# Reading an antibody interface with a LOTUS domain

The target is an OST-HTH/LOTUS domain-containing protein from Roseobacteraceae: AIPLILSAMEKIEQEDDWYALGPLGQYITAEHSDFDTRTYGHKKLSDLVKSLNEFETRKSGAQLHIRRRP

The starting binder is an antibody Fv: VH: QVQLQESGPGLVKPSETLSLTCTVSGGFSSLDLWSWIRQPPGKGLEWIGYITLSGNTNYNPSLKSRVTISVDTAKNQFSLNLNSVTAADTAVYYCARMGFPTLGGTPTNWGIDVWGQGTPVTVSS VL: DIVMTQSPLSLPVTPGEPASMSCRSSQSYDEFLDYTNLDWYLQKPGQSPQLLIYLISNRASGVSDRFSGSGSGTNFTLKISRVEAEDVGVYYCMQNIQYPITFGPGTKVDIK

Backbone model:
């Protein structure tokens, strides 16, 4: 899961280190149509990314945002 | 400015292959989803599928066994082949870009932000 | 497949008056992403569709502020604050979260 998330973040060009989870998830599923968070033991993408030590999360408006931990 | 133009035959016989090409001007981005959508006469829109510049494809399951989308970056083109057509495949065919629109410089969602003019295709004996 | 429905299917309007139309999905999409999304497209007579609203409520570039989108869950609304003659056409909603991508059947807006 971590390589897919990092690849998506690298591919999506933006000014901010914080990525909205919705667009990130859409990109992952667009490139990897067989992607399923249940393969990694989680029902939701938000729960998956929160379980990964490589990322920090914050809520900004209506969406969760993530960035890679330093 | 990205612009899209469909080309191909307007009449195809039943059981044959429908082949269409979309010529892209103004940039062929690796982030975008290069898509085909169709609209039967007097009816709504149906997503056929897309291709990325890396060659990754995603097709509507209703058409998956008959459809192939391909890309030729050297010619700035992507193409649709639909095998074994019937009268039900009569429609206007659009090529389109699912772009990654931004809000204040931040990507927000995939949207179909560029559409070709559309090319009518009739399947008839 | 997520089935999108729209009502009304036909919407006669009077220029200068407000108009409203709705879109409903058969289920909440892709709950694993923790958000709901819906795009709106306008197809004017004889033209290709054009992106009007993305991510429920954001107007595409060049779209008049007379258009506004809203909604959550399975229910979404497009409003036109003051209808103009050039607003005539068919309005389609679309979801692109769960494949296959699906469109609603359209709301046809005509002048009374």
């Amino acid at each position: 899961a971590i390589p897919l998330i990092l690849s998506a973040m690298e591919k999506i060009e933006q000014e901010d280190d914080w990525y909205a989870l919705g667009p990130l998830g859409q990109y992952i599923t667009a490139e990897h149509s067989d992607f399923d968070t249940r393969t990694y033991g989680h029902k939701k993408l938000s729960d998956l990314v929160k379980s990964l030590n490589e990322f920090e999360t914050r809520k900004s408006g209506a969406q969760l945002h993530i960035r890679r931990r330093p | 400015q990205v612009q899209l133009q469909e080309s191909g035959p307007g009449l195809v016989k039943p059981s044959e292959t429908l082949s269409l090409t979309c010529t892209v001007s103004g940039g062929f981005s690796s982030l975008d989803l290069w898509s085909w959508i169709r609209q039967p006469p007097g009816k709504g829109l149906e997503w056929i599928g897309y291709i990325t510049l890396s060659g990754n494809t995603n097709y509507n399951p209703s058409l998956k066994s008959r459809v192939t989308i391909s890309v030729d970056t050297a010619k700035n083109q992507f193409s649709l082949n639909l095998n074994s057509v019937t009268a039900a495949d009569t429609a206007v065919y659009y090529c389109a870009r699912m772009g990654f629109p931004t809000l204040g410089g931040t990507p927000t969602n995939w949207g179909i932000d560029v559409w070709g003019q559309g090319t009518p295709v009739t399947v008839s004996s | 497949d997520i089935v999108m429905t729209q009502s009304p299917l036909s919407l006669p309007v009077t220029p200068g008056e407000p108009a409203s139309m709705s879109c409903r999905s058969s289920q909440s999409y892709d709950e694993f992403l923790d958000y709901t999304n819906l795009d709106w497209y306008l197809q004017k007579p004889g033209q290709s569709p054009q992106l009007l609203i993305y991510l429920i409520s954001n107007r595409a570039s060049g779209v008049s502020d007379r258009f506004s989108g809203s909604g959550s869950g399975t229910n979404f609304t497009l409003k036109i604050s003051r209808v103009e003659a050039e607003d005539v056409g068919v309005y389609y909603c679309m979801q692109n979260i769960q494949y296959p991508i699906t469109f609603g059947p359209g709301t046809k807006v005509d002048i009374k």

The site centres on a helical stretch of the target that includes G22, P23, Q26, Y27, T29, A30 and E31. Around it lie I12 and Q14, the segment from K43 to S46, and Q63. Residues are numbered sequentially along each chain, not by an antibody scheme.

All structures here, and all judgments of binding, are computed rather than measured. Each variant is built on the baseline, the best design so far, and compared with it. Mutations arrive in groups, so an outcome belongs to the whole group.

## CDR-H3 and the light-chain loops

As for heavy-chain T108N and N109R with light-chain I97A, the binder is predicted to end up binding worse. In the baseline, heavy-chain N109 hydrogen-bonds to target Q26, light-chain I97 rests against the same glutamine, and heavy-chain T108 grazes target P23. The variant cannot be placed reliably, so disruption around Q26 is only a plausible explanation.

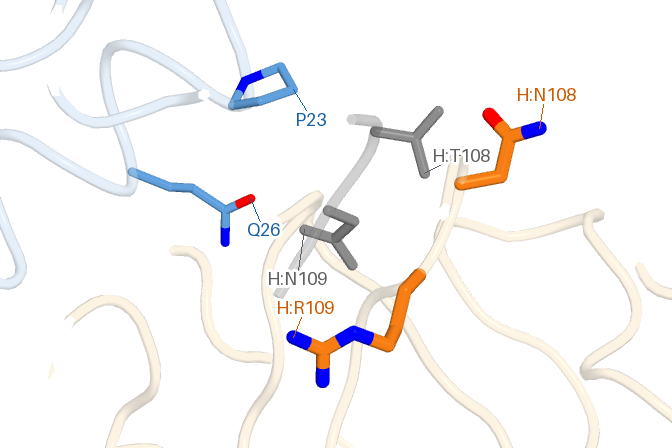
Heavy-chain N109R and T108N near target P23 and Q26, with the variant laid onto the earlier pose, old side chains in gray, new ones in orange and target residues in blue. Dashes in these pictures mark polar contacts in a single prediction; the text goes by what most predictions agree on, which may be fewer bonds.

The variant with heavy-chain M98L and light-chain L33A and Y99L is a stronger predicted binder than the baseline. Light-chain L99 settles against target T29, which the tyrosine only brushed, while light-chain A33 gives up the leucine's contact with target G25. Heavy-chain L98 just reaches target Q26.

The pose shifts, perhaps because smaller light-chain residues let the antibody sit differently. Heavy-chain L33, T52 and P101 gain packing against target Q26, A30 and P23 respectively, while heavy-chain P107 and N109 lose their contacts. All three mutations enter the baseline.

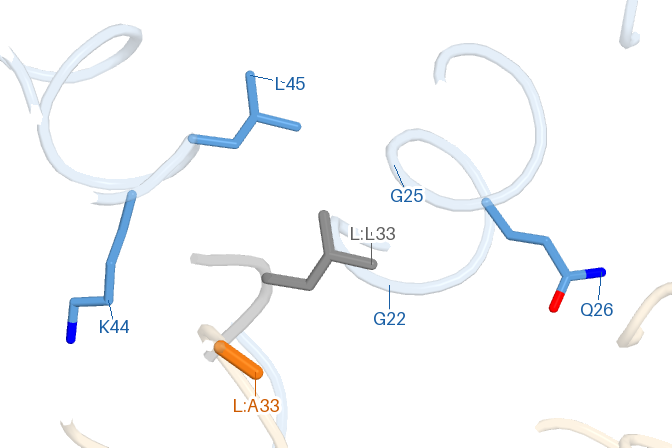
Light-chain L33A among target G22, G25, Q26, K44 and L45.

The variant combining heavy-chain T102E and L103I with light-chain A33L behaves as a severely compromised binder in the model. Heavy-chain E102 finds no steady partner, and I103 only skims target Q14, where the leucine packed. The restored light-chain L33 meets target L45, but the pose moves and light-chain D30 and D34 lose hydrogen bonds to target K44 and S46. One new contact may not repay disturbing the rest of a loop.

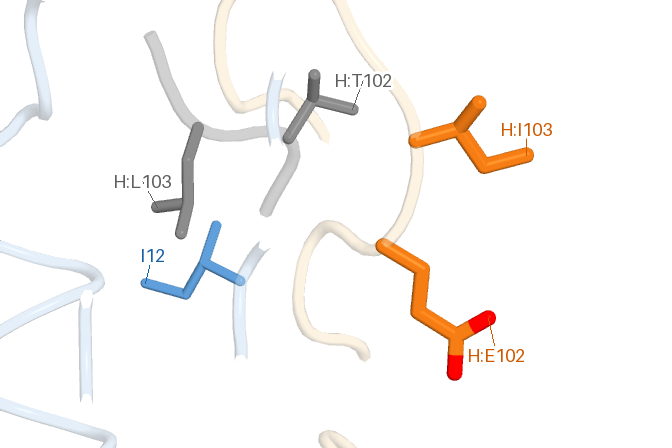
Heavy-chain L103I and T102E near target I12, with the old binder laid onto the new pose.

As for heavy-chain N109P and W110Y with light-chain A33L, predicted binding ends up far worse. Heavy-chain W110 covers target G22, P23 and Q26 and hydrogen-bonds to Q26, whereas the smaller tyrosine keeps only P23. The proline makes no steady contact and may constrain CDR-H3. The shifted pose adds some packing elsewhere but again loses light-chain hydrogen bonds to target K44 and S46.

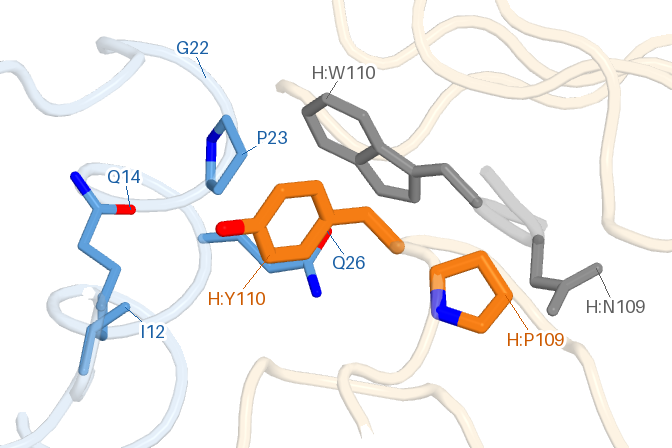
Heavy-chain W110Y and N109P with target I12, Q14, G22, P23 and Q26.

## CDR-H2 and its neighbours along the helix

The variant with heavy-chain Y50H and L103N and light-chain Y35D is a weaker predicted binder than the baseline. Heavy-chain H50 loses the tyrosine's contact with target A30, while N103 still lies against target Q14. Light-chain D35 gains a hydrogen bond to the backbone of target G22 but lets go of L21. The lost aromatic packing probably outweighs the new bond.

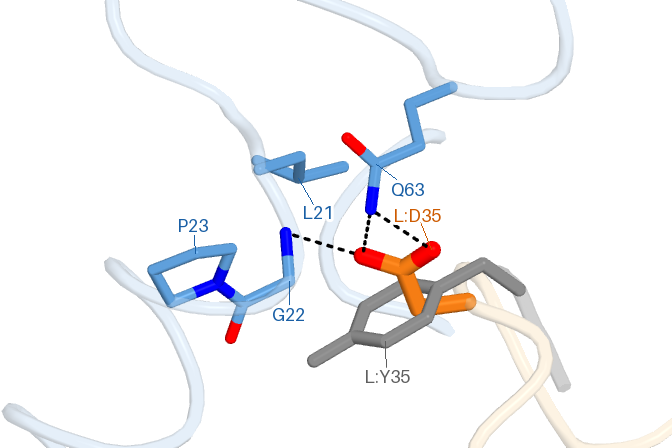
Light-chain Y35D beside target L21, G22, P23 and Q63.

Carrying heavy-chain S54I and N56Y with light-chain N37G, the antibody behaves as a badly compromised binder in the model. In the baseline, heavy-chain S54 and N56 both hydrogen-bond to target E31, and light-chain N37 lightly touches target Q26. Isoleucine has no side-chain donor for a carboxylate, and tyrosine has a very different reach from asparagine. No trustworthy pose emerges, so this reading is tentative.

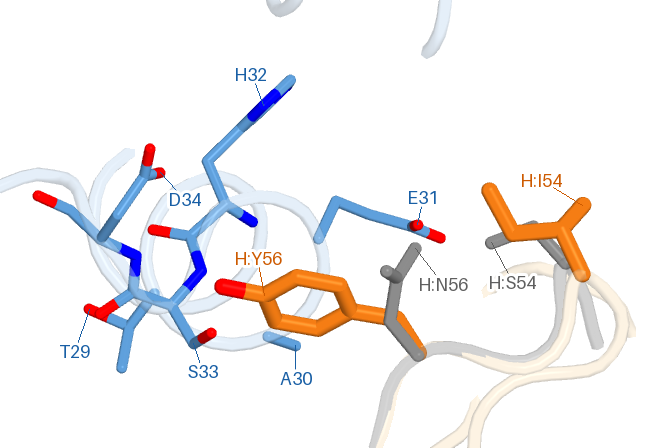
Heavy-chain N56Y and S54I near target A30, E31 and S33, with the variant laid onto the earlier pose.

As for heavy-chain L33G, N56K and L98M, the binder is expected to end up binding far worse. Glycine removes a side chain that lay against target Q26 and A30, lysine replaces a hydrogen-bond partner of target E31, and methionine returns near target Q26. The variant's placement is uncertain, so its contacts cannot show which change matters.

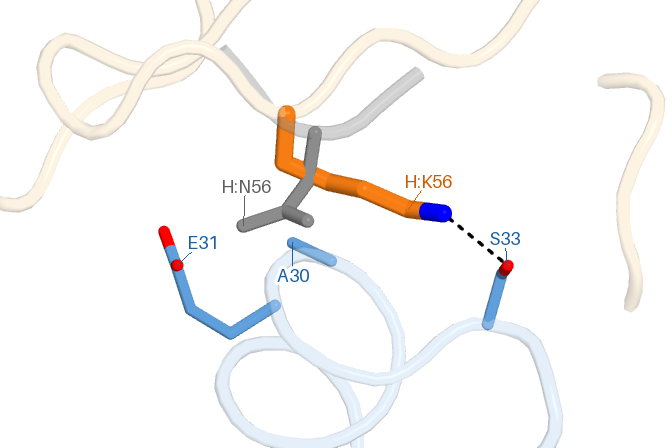
Heavy-chain N56K with target A30, E31 and S33.

The variant with heavy-chain N58K and L98Y and light-chain D30N is computed to be a weaker binder than the baseline. Locally it looks attractive: heavy-chain K58 hydrogen-bonds to the backbone of target T29, heavy-chain Y98 meets target Q26, and light-chain N30 keeps the backbone bond to target K44. Light-chain E31 even gains a salt bridge to target K43. The cost may lie elsewhere, since heavy-chain L33 leaves target A30, heavy-chain N56 releases the backbone of target E31, and light-chain L99 leaves target T29.

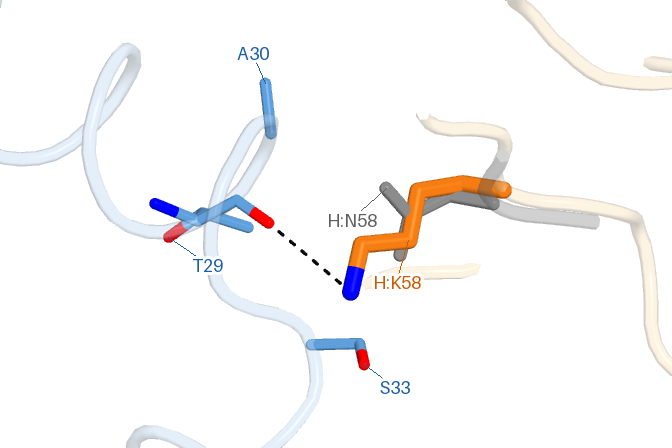
Heavy-chain N58K beside target T29, A30 and S33.

## CDR-H3 over target G22, P23 and Q26

The heavy-chain L98M, N109P and W110Y variant behaves as a greatly compromised binder in the prediction. P109 now rests on target P23, but Y110 only grazes that residue and lacks the tryptophan's hold on target Q26. M98 has no steady contact, and heavy-chain P101 leaves P23 as the pose shifts. The proline and tyrosine again appear together, so their effects cannot be separated.

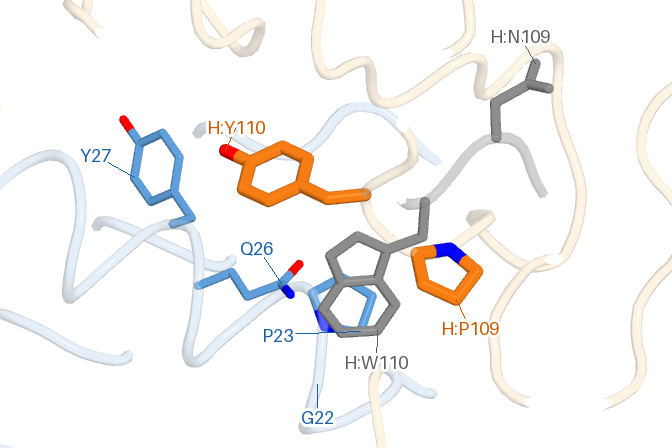
Heavy-chain W110Y and N109P with target G22, P23, Q26 and Y27.

As for heavy-chain L33V, W110R and G111V, the binder is predicted to end up binding far better. R110 lies against target Q26 and hydrogen-bonds to it through its own backbone, with no salt bridge seen. V33 only brushes target A30, and V111 has no steady contact.

The gain may come from the accompanying change of pose. Heavy-chain N58 bonds to the backbone of target T29, and heavy-chain F100 and P107 reach target Q26 and I12 respectively, although heavy-chain P101 and L103 lose their packing. All three mutations are carried into the baseline.

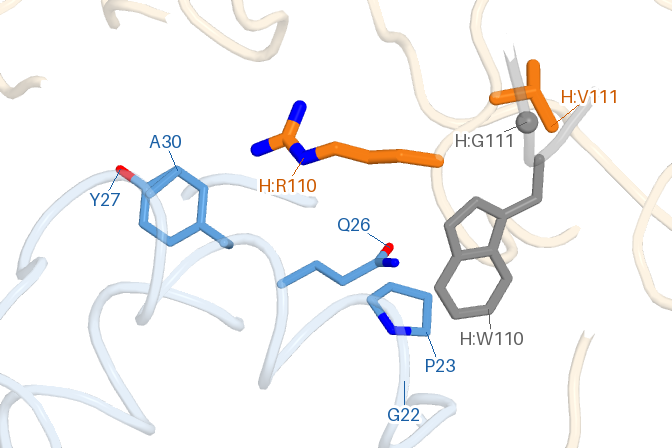
Heavy-chain W110R and G111V with target G22, P23, Q26, Y27 and A30.

The variant with heavy-chain S30W and N109G and light-chain E31R is a much weaker predicted binder than this baseline. Heavy-chain N109 now packs against target G22 and hydrogen-bonds to target Q63, and glycine forfeits both. Heavy-chain W30 hardly reaches the target. Light-chain R31 adds hydrogen bonds to target T29 and L45, but these apparently cannot offset the losses, which include heavy-chain F100's packing on target Q26.

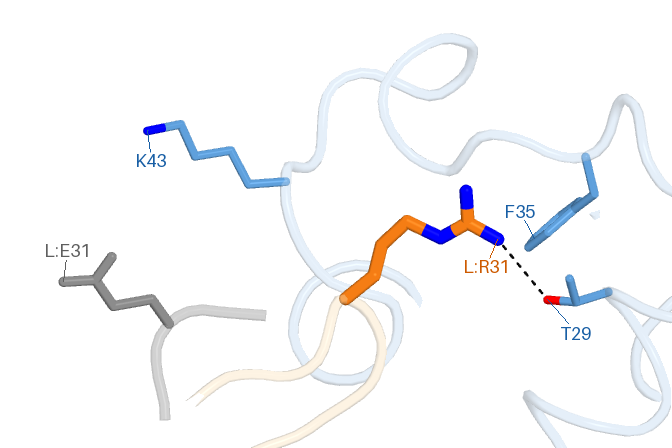
Light-chain E31R near target T29, F35 and K43, with the old binder laid onto the new pose.

With heavy-chain P107G and R110V and light-chain Y35N, the modelled variant behaves as a severely compromised binder. Heavy-chain G107 abandons target I12 and Q14, and V110 still packs against target Q26 but loses the backbone hydrogen bond. Light-chain N35 keeps target G22 but no longer reaches Q63, and heavy-chain N109 loses both. Exchanging a rigid proline for glycine may loosen the whole of CDR-H3.

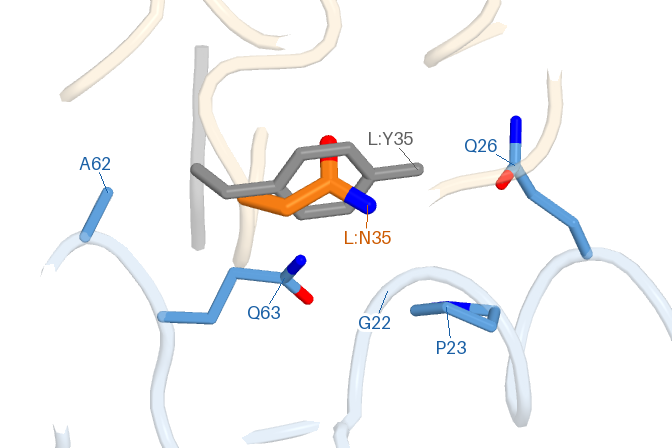
Light-chain Y35N among target G22, P23, Q26, A62 and Q63.

As for the reversions heavy-chain V33L and R110W and light-chain L99Y, predicted binding ends up far worse. Heavy-chain W110 keeps the backbone bond to target Q26 and adds contact with Y27, and heavy-chain L33 grazes target A30 as the valine did. However, light-chain Y99 only skims target T29, and heavy-chain N58, F100 and N109 lose contacts with target T29, Q26 and G22 respectively. Bulkier residues may fit locally while displacing their neighbours.

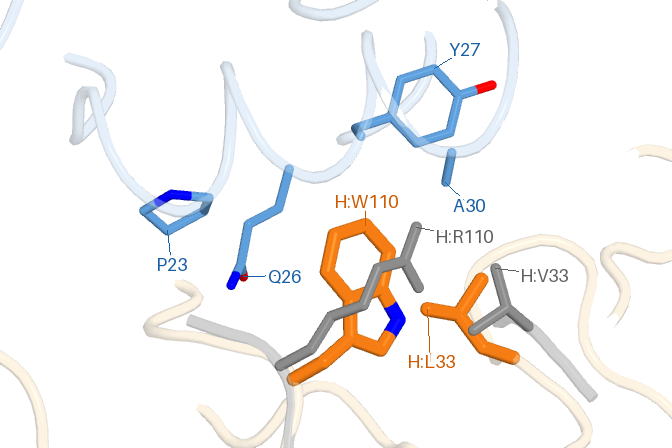
Heavy-chain R110W and V33L with target P23, Q26, Y27 and A30.

## The patch around target I12 and Y27

The variant with heavy-chain Y50M and F100Y and light-chain D30W is a weaker binder than the baseline in the model. Heavy-chain M50 still covers target A30, and light-chain W30 retains the backbone bond to target K44. Heavy-chain Y100 reaches target I12 and hydrogen-bonds to the backbone of P23 and Y27, but stops packing against Q26 and Y27. Heavy-chain N56 also trades target E31 for A30 and S33. Either exchange could explain the decline.

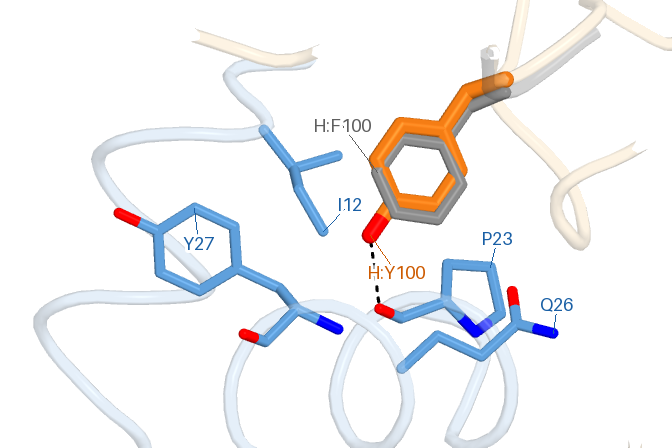
Heavy-chain F100Y among target I12, P23, Q26 and Y27.

The variant bearing heavy-chain V33M and F100W and light-chain E31I behaves as a heavily compromised binder in the prediction. Heavy-chain M33 gains packing on target A30, and light-chain I31 stays peripheral. Heavy-chain W100 contacts target I12 and P23 but leaves Q26 and Y27. Meanwhile, heavy-chain L31 and P107 lose target I12, suggesting that the larger ring crowds them out.

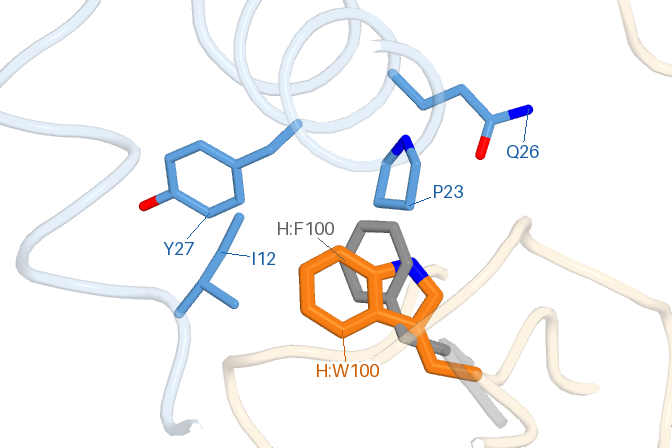
Heavy-chain F100W among target I12, P23, Q26 and Y27.

As for heavy-chain L31V and N56K with light-chain L99F, the binder is predicted to bind about as well as before. Heavy-chain V31 keeps target Y27 but loses K11 and I12, heavy-chain K56 touches target E31 without hydrogen bonds, and light-chain F99 still rests on target T29. Heavy-chain N58 also loses its bond to T29. The contacts do not explain why these losses are tolerated, and the baseline stays unchanged.

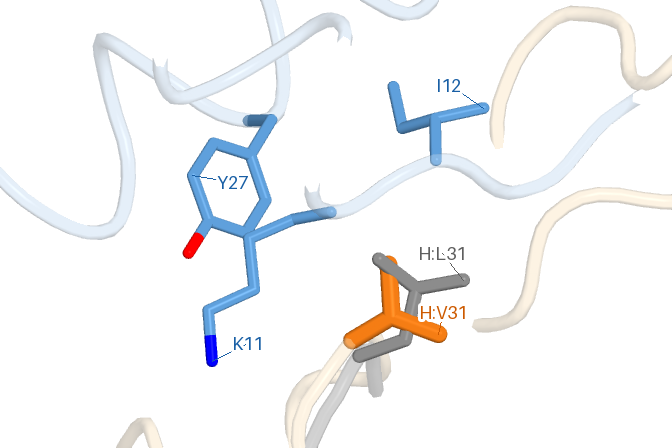
Heavy-chain L31V beside target K11, I12 and Y27.

## The whole interface

The best design carries heavy-chain L33V, M98L, W110R and G111V with light-chain L33A and Y99L. It is predicted to bind far better than the start, and its interface is modelled with confidence.

Its sequence is: VH: QVQLQESGPGLVKPSETLSLTCTVSGGFSSLDVWSWIRQPPGKGLEWIGYITLSGNTNYNPSLKSRVTISVDTAKNQFSLNLNSVTAADTAVYYCARLGFPTLGGTPTNRVIDVWGQGTPVTVSS VL: DIVMTQSPLSLPVTPGEPASMSCRSSQSYDEFADYTNLDWYLQKPGQSPQLLIYLISNRASGVSDRFSGSGSGTNFTLKISRVEAEDVGVYYCMQNIQLPITFGPGTKVDIK

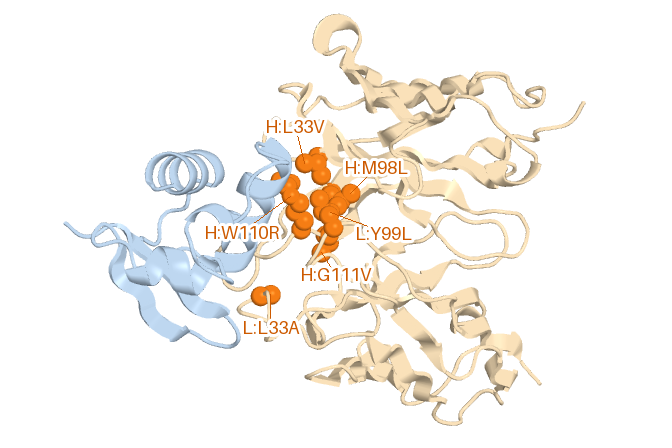
The final complex, with the target pale blue, the binder pale orange and side chains that differ from the start shown as orange spheres.

The predictions favor a binder that surrounds target Q26. Heavy-chain F100 lays a plain aromatic ring across target P23, Q26 and Y27, while heavy-chain R110 and light-chain N96 offer backbone hydrogen bonds to Q26. At heavy-chain 110, a long, flexible side chain is favored in the company of valines at 33 and 111. Heavy-chain P107 supplies rigid packing against target I12 and Q14, and heavy-chain N109 an amide for target Q63.

Farther along the helix, they favor small polar residues at heavy-chain 54, 56 and 58 for target E31 and T29, although lysine at 56 is tolerated in one combination. Heavy-chain Y50 and T52 cover target A30, and a nonpolar residue at light-chain 99 covers target T29. In light-chain CDR-L1, the favored arrangement has a small residue at 33, D34 bonding to target S46, and aromatic Y35 spanning target G22 and Q63.

The predictions disfavor combinations that enlarge heavy-chain F100, put glycine at heavy-chain 107 or 109, pair heavy-chain P109 with Y110, or restore light-chain L33. None of these mutations is tested alone, but together they suggest avoiding new contacts that displace the existing network along the helix.